Researcher: The target is the CHAD domain-containing protein from Maribacter.

Target sequence: MEKVSATSDILYSVDSLQTYILECEKLKSDIALKTKDIRFLQQLLDRYFDEIVQNENLDEIRESLMRFQDLCYNCSRLKKRIKDHQRQLVGILKGYEGFNSNALTKEQTWIEKRIASLTHDFISVEKEILVIADNVIQKDKENRNHLFIC

Starting minibinder: MSEMREFLKSMQRKLREFEDDDDSSSFSSSFSGDDDDDDDTDDELLDLIYDFFKGLYEYLELIEESKKQ

Modeller: All the structures and effects on binding here are a prediction model's judgements, not measurements.

Researcher: What does F53L, in the binder's second helix, do?

Modeller: The mutant is far more likely to bind, by the model, and becomes the baseline. Binder Phe53 lies against target Ile38, Gln42, Leu45, Leu65, Phe68 and Cys72, while leucine meets Phe68 and Gln69. Elsewhere, binder Asp42, Leu45 and Leu46 gain contact with target Thr35, Arg39 and Ile38, respectively. The smaller side chain may let the helix settle better.

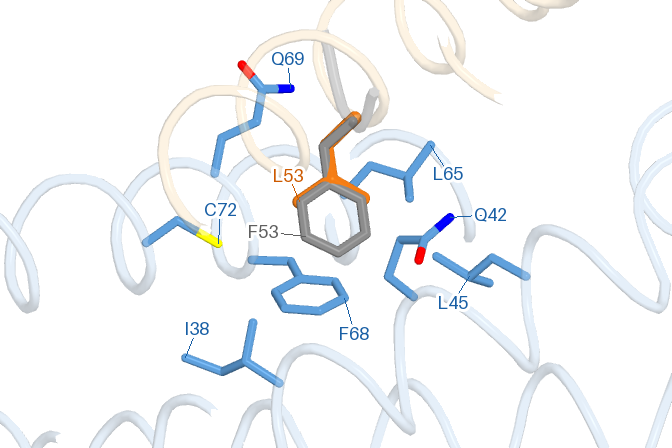
F53L, with the old side chain gray, the new one orange, and target residues including Leu65, Phe68 and Gln69 blue. Dashes in these pictures mark polar contacts in a single prediction; the text counts only contacts that most of the models share.

Researcher: And L8V+E19Y, in the first helix?

Modeller: The modelled interaction gets stronger, so both mutations join the baseline. Binder position 8 touches target Phe49 either way. Binder Glu19 hydrogen-bonds to target Gln43, whereas tyrosine rests against Arg39 and Gln43 and hydrogen-bonds to Gln42. Target Arg39 also gains salt bridges with binder Asp22 and Asp23, while losing contact with binder Leu15, Leu45 and Ile49. A ring with a polar tip plausibly suits these long polar side chains, but neither mutation is tested alone.

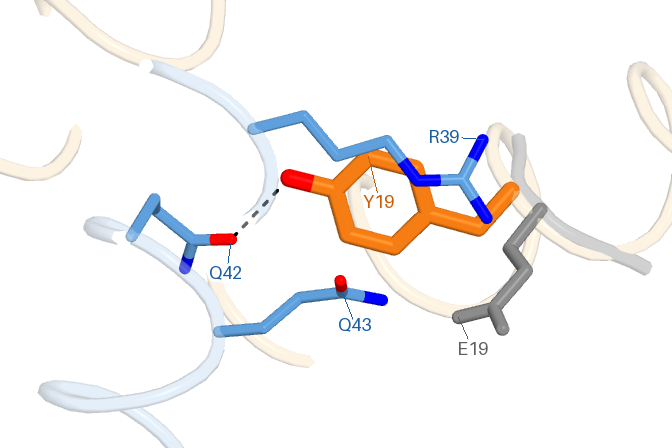
E19Y beside target Arg39, Gln42 and Gln43.

Researcher: What about K54G+L60A, in the second helix?

Modeller: That pair is predicted to be very harmful, and the model cannot place the binder reliably. In the baseline, binder Lys54 only grazes target Gln69, but Leu60 nestles among target Val53, Leu58, Ile61 and Arg62. Alanine would fill less of this largely hydrophobic patch, and glycine tends to destabilize helices, so either could be responsible.

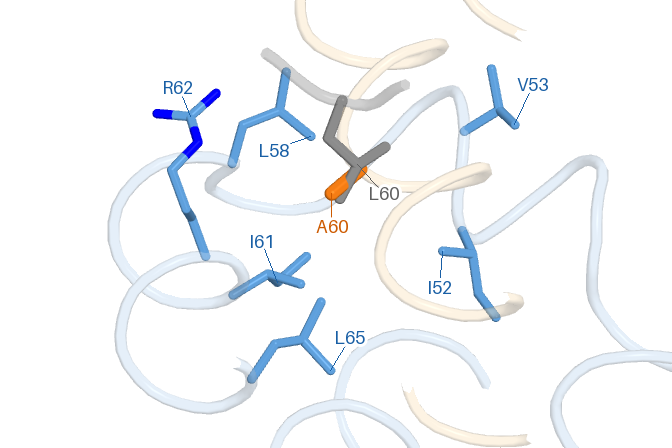
L60A among target Val53, Leu58, Ile61 and Arg62.

Researcher: How does D35N+Y59W fare, in the same helix?

Modeller: By the model, it is much less likely to bind, with no dependable arrangement of the complex. Binder Asp35 has no consistent target partner, while Tyr59 leans on target Phe49 and Val53. Tryptophan may be too bulky there, though an effect of D35N can't be excluded.

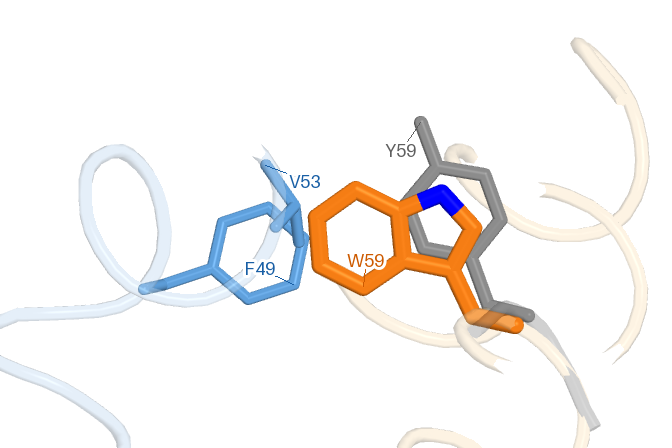
Y59W overlaid on the baseline pose, near target Phe49 and Val53.

Researcher: What happens with R5Y, early in the first helix?

Modeller: Predicted binding is about the same, and the baseline stays. Binder Arg5 makes no stable contact in the baseline, and tyrosine reaches target Phe49. An added aromatic contact is not automatically a gain.

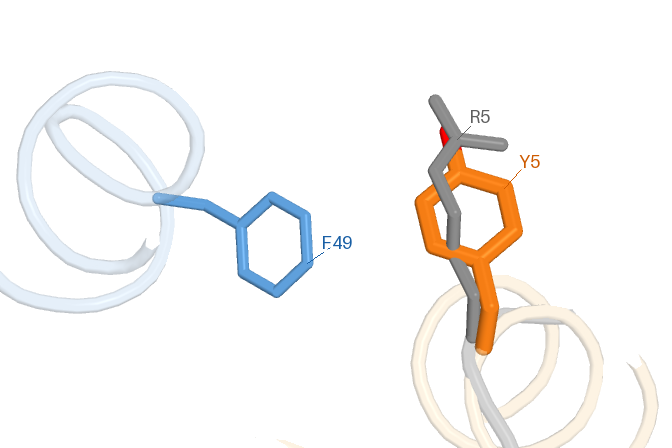
R5Y next to target Phe49.

Researcher: And Y50M+E61Q, both on the second helix?

Modeller: The modelled interaction gets much weaker, and the binder's placement becomes uncertain. In the baseline, binder Tyr50 covers target Gln69, Cys72 and Tyr73, and Glu61 lies against target Arg62. Flexible methionine may be a poor substitute for the broad ring, but this mutant also removes a negative charge beside an arginine.

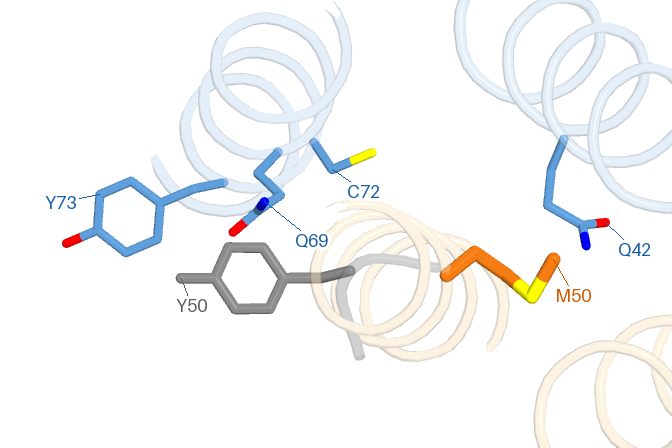
Y50M overlaid on the baseline pose, with target Gln69, Cys72 and Tyr73.

Researcher: What does K67V do, near the binder's C-terminus?

Modeller: It is predicted to be very harmful. Binder Lys67 just brushes target Asn55 and Leu58; valine has no lasting contact, and the binder shifts on the target. Such light contacts don't explain so large an effect.

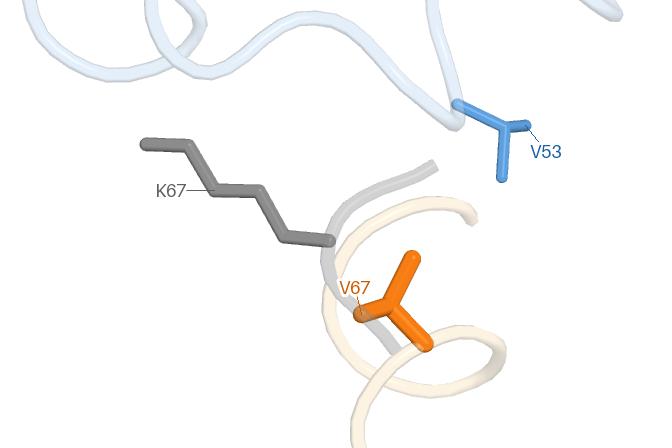
K67V near target Val53, with the old binder overlaid on the new pose.

Researcher: How about G33V+L56F, in the loop and the second helix?

Modeller: The pair comes out neutral in the model and isn't kept. Binder position 33 has no steady partner either way. Binder Leu56 touches target Phe49 and Leu65, and phenylalanine extends that to Leu45 and Ile52, so this hydrophobic patch appears to have room for a ring.

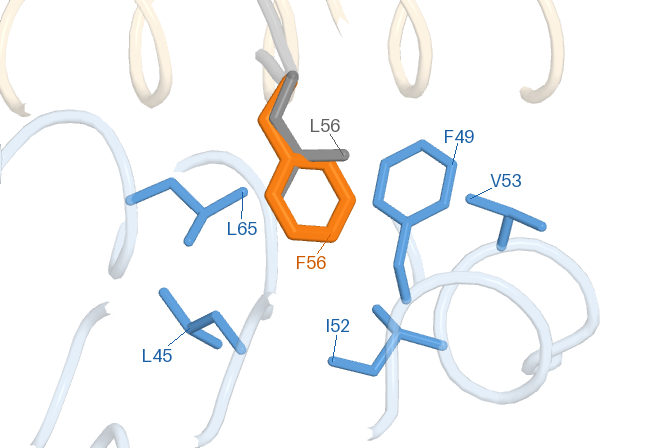
L56F among target Leu45, Phe49, Ile52 and Leu65.

Researcher: And L56F alone?

Modeller: Again the modelled interaction hardly changes, so the baseline keeps leucine. The ring makes the same contacts, and binder Tyr19 adds packing against target Gln42. This suggests that G33V is not masking a benefit in the pair.

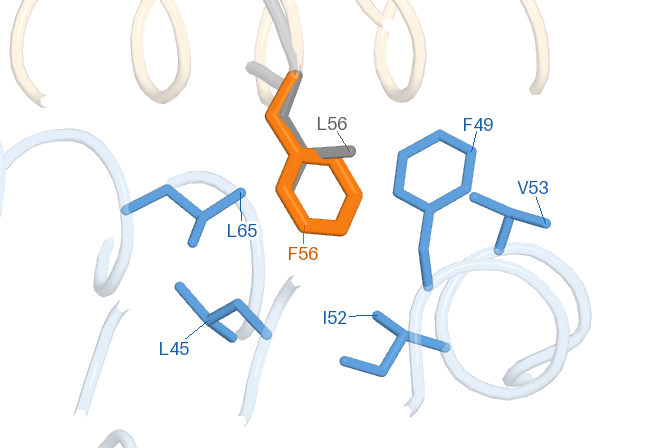
L56F alone, facing target Leu45, Phe49, Ile52 and Leu65.

Researcher: What comes of Q12R+D39S, one in each helix?

Modeller: This mutant is less likely to bind, by the model. Binder Gln12 contacts target Asp46 and Phe49, and arginine keeps both, turning a hydrogen bond with Asp46 into a salt bridge. Binder Asp39 has a backbone hydrogen bond with target Lys79 and a salt bridge with Lys83, and serine keeps neither. Losing an acid beside these lysines is a plausible cause, though it isn't isolated.

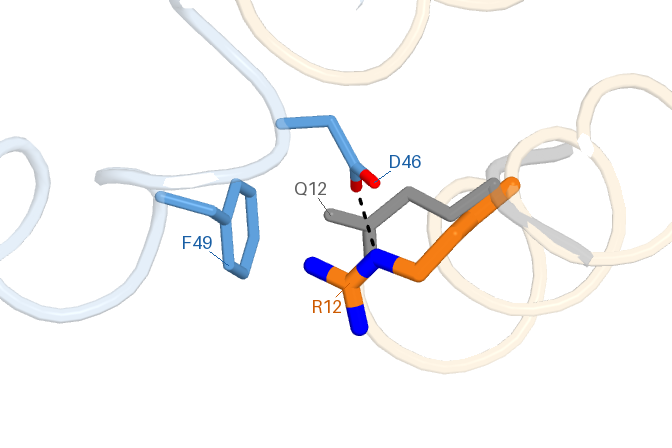
Q12R beside target Asp46 and Phe49.

Researcher: What if the pair is Q12R+I49V?

Modeller: The modelled interaction becomes far weaker. Binder Arg12 again pairs with target Asp46, and in the second helix Val49 retains isoleucine's contacts with target Ile38, Gln42 and Cys72. However, the binder loses the salt bridges from Arg16 to target Asp46 and from Asp22 to target Arg39, plus Tyr19's hydrogen bond to target Gln42. Binder Leu45 and Phe52 gain contact with target Arg39 and Asp46, respectively. The disturbed polar network may account for the drop, but I can't assign it to either mutation.

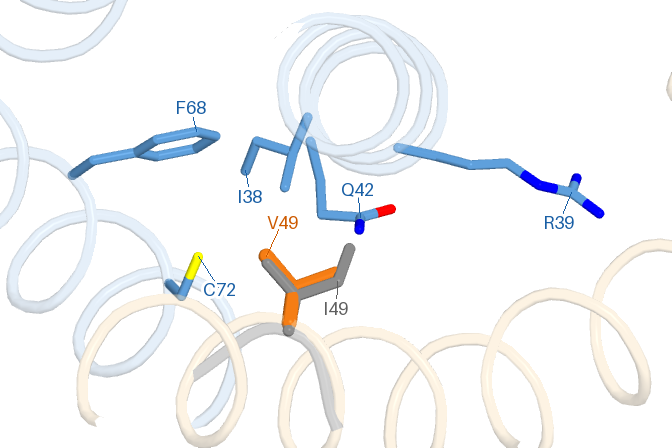
I49V with target Ile38, Gln42 and Cys72.

Researcher: What does E61Q do by itself?

Modeller: It is predicted to be harmless, with no gain to carry forward. Glutamine lies against target Arg62 as glutamate does, so the charge seems dispensable. That points to Y50M as the likelier problem in Y50M+E61Q.

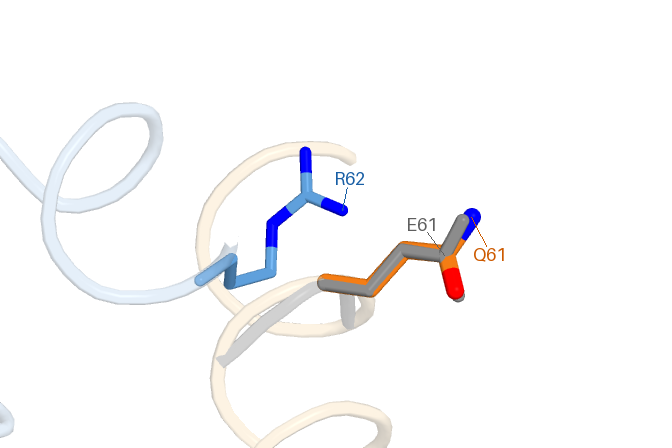
E61Q next to target Arg62.

Researcher: And K9Q+I49V?

Modeller: By the model, it is about as likely to bind as the baseline, which stays. In the first helix, binder Lys9 rests on target Phe49, which glutamine only skims. Binder Val49 still meets target Ile38, Gln42 and Cys72, and binder Leu45 picks up target Thr35. So valine can be tolerated at position 49, at least in this pairing.

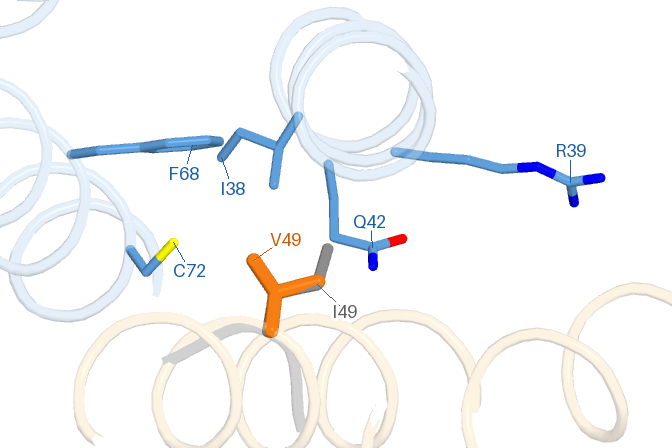
I49V facing target Ile38, Gln42 and Cys72.

Researcher: How does R16Y+L60A turn out?

Modeller: Binding is predicted to be far less likely, and no reliable complex emerges. Tyrosine cannot replace the salt bridge from binder Arg16, in the first helix, to target Asp46. Alanine cuts back the side chain facing target Val53, Leu58, Ile61 and Arg62. Both mutants containing L60A fare badly, which casts suspicion on it without isolating it.

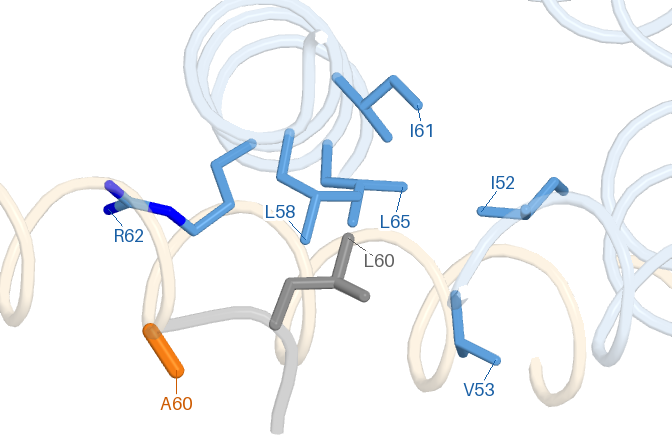
L60A overlaid on the baseline pose, among target Val53, Leu58, Ile61 and Arg62.

Researcher: What about L60M+E61Q?

Modeller: The modelled interaction holds steady, and the baseline is unchanged. Binder Met60 keeps leucine's partners and adds target Leu65, Gln61 stays against target Arg62, and binder Ile63 loses touch with target Val53. Set beside the alanine mutants, this suggests that position 60 needs hydrophobic bulk more than one exact shape.

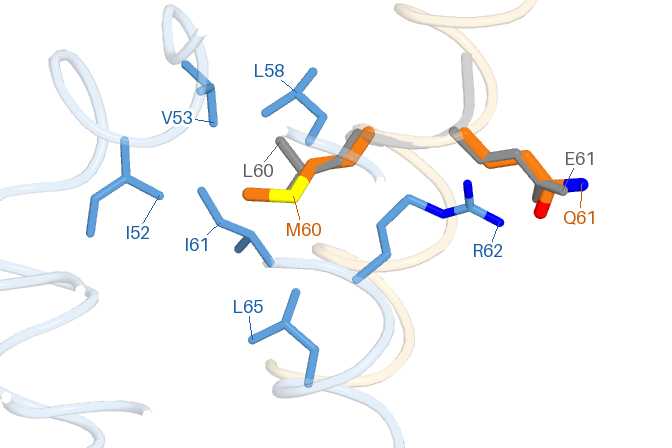
L60M+E61Q with target Val53, Leu58, Ile61, Arg62 and Leu65.

Researcher: And Q12R+D22V, both in the first helix?

Modeller: The pair is predicted to be harmless but no help, so it isn't adopted. Binder Arg12 stays against target Phe49, forms a salt bridge with target Asp46 and hydrogen-bonds to its backbone. Binder Val22 gives up aspartate's salt bridge and scarcely reaches target Arg39, while Tyr19 adds packing against target Gln42. Arg12 can therefore be tolerated, which makes D39S the likelier culprit in Q12R+D39S. Since Q12R and I49V each appear in a neutral mutant, their poor result together may arise from the combination.

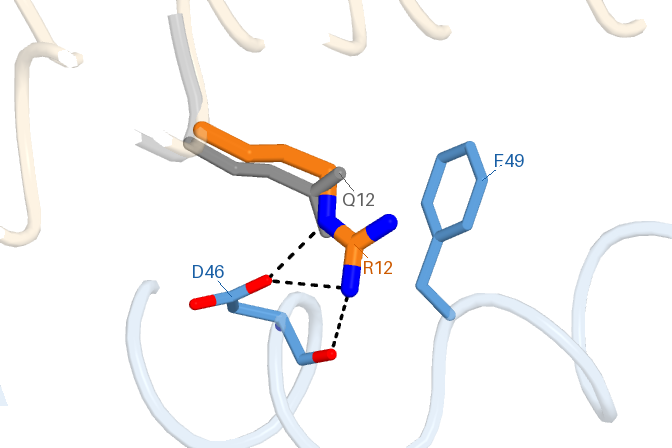
Q12R facing target Asp46 and Phe49.

Researcher: Which design is best overall?

Modeller: The one carrying L8V+E19Y+F53L, which by the model is far more likely to bind than the starting design and has a confidently predicted interface.

Its sequence: MSEMREFVKSMQRKLREFYDDDDSSSFSSSFSGDDDDDDDTDDELLDLIYDFLKGLYEYLELIEESKKQ

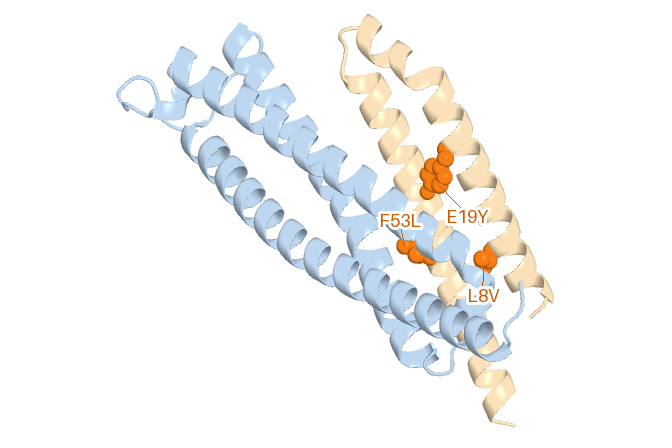
The whole final complex, with the target pale blue, the binder pale orange and the side chains that differ from the start as orange spheres.

Researcher: So what does this target want from a binder?

Modeller: The predictions favor a second helix with a well-fitted hydrophobic face, carried by binder Leu46, Ile49, Tyr50, Phe52, Leu53, Leu56, Tyr57, Tyr59 and Leu60. The clearest preference is leucine over phenylalanine at binder position 53, against target Phe68 and Gln69. Position 56 accepts either. Paired mutations suggest keeping tyrosine at binder positions 50 and 59, and leucine or methionine at 60.

Around that face, they favor complementary polar groups: binder Gln12 and Arg16 at target Asp46, binder Tyr19 at target Arg39, Gln42 and Gln43, and binder Asp39 and Asp43 by the target's Lys79 and Lys83 patch. Tyr19's benefit is seen only together with Val8. Binder Asp22 and Asp23 pair with target Arg39, though the charge at 22 appears negotiable, as does that at 61.

The predictions argue against K67V and the combination Q12R+I49V. Less certainly, because each comes with another mutation, they also argue against shrinking binder Leu60 to alanine, placing glycine at 54 within the helix, enlarging Tyr59 to tryptophan, replacing Tyr50 with methionine, and removing the charge of Arg16 or Asp39.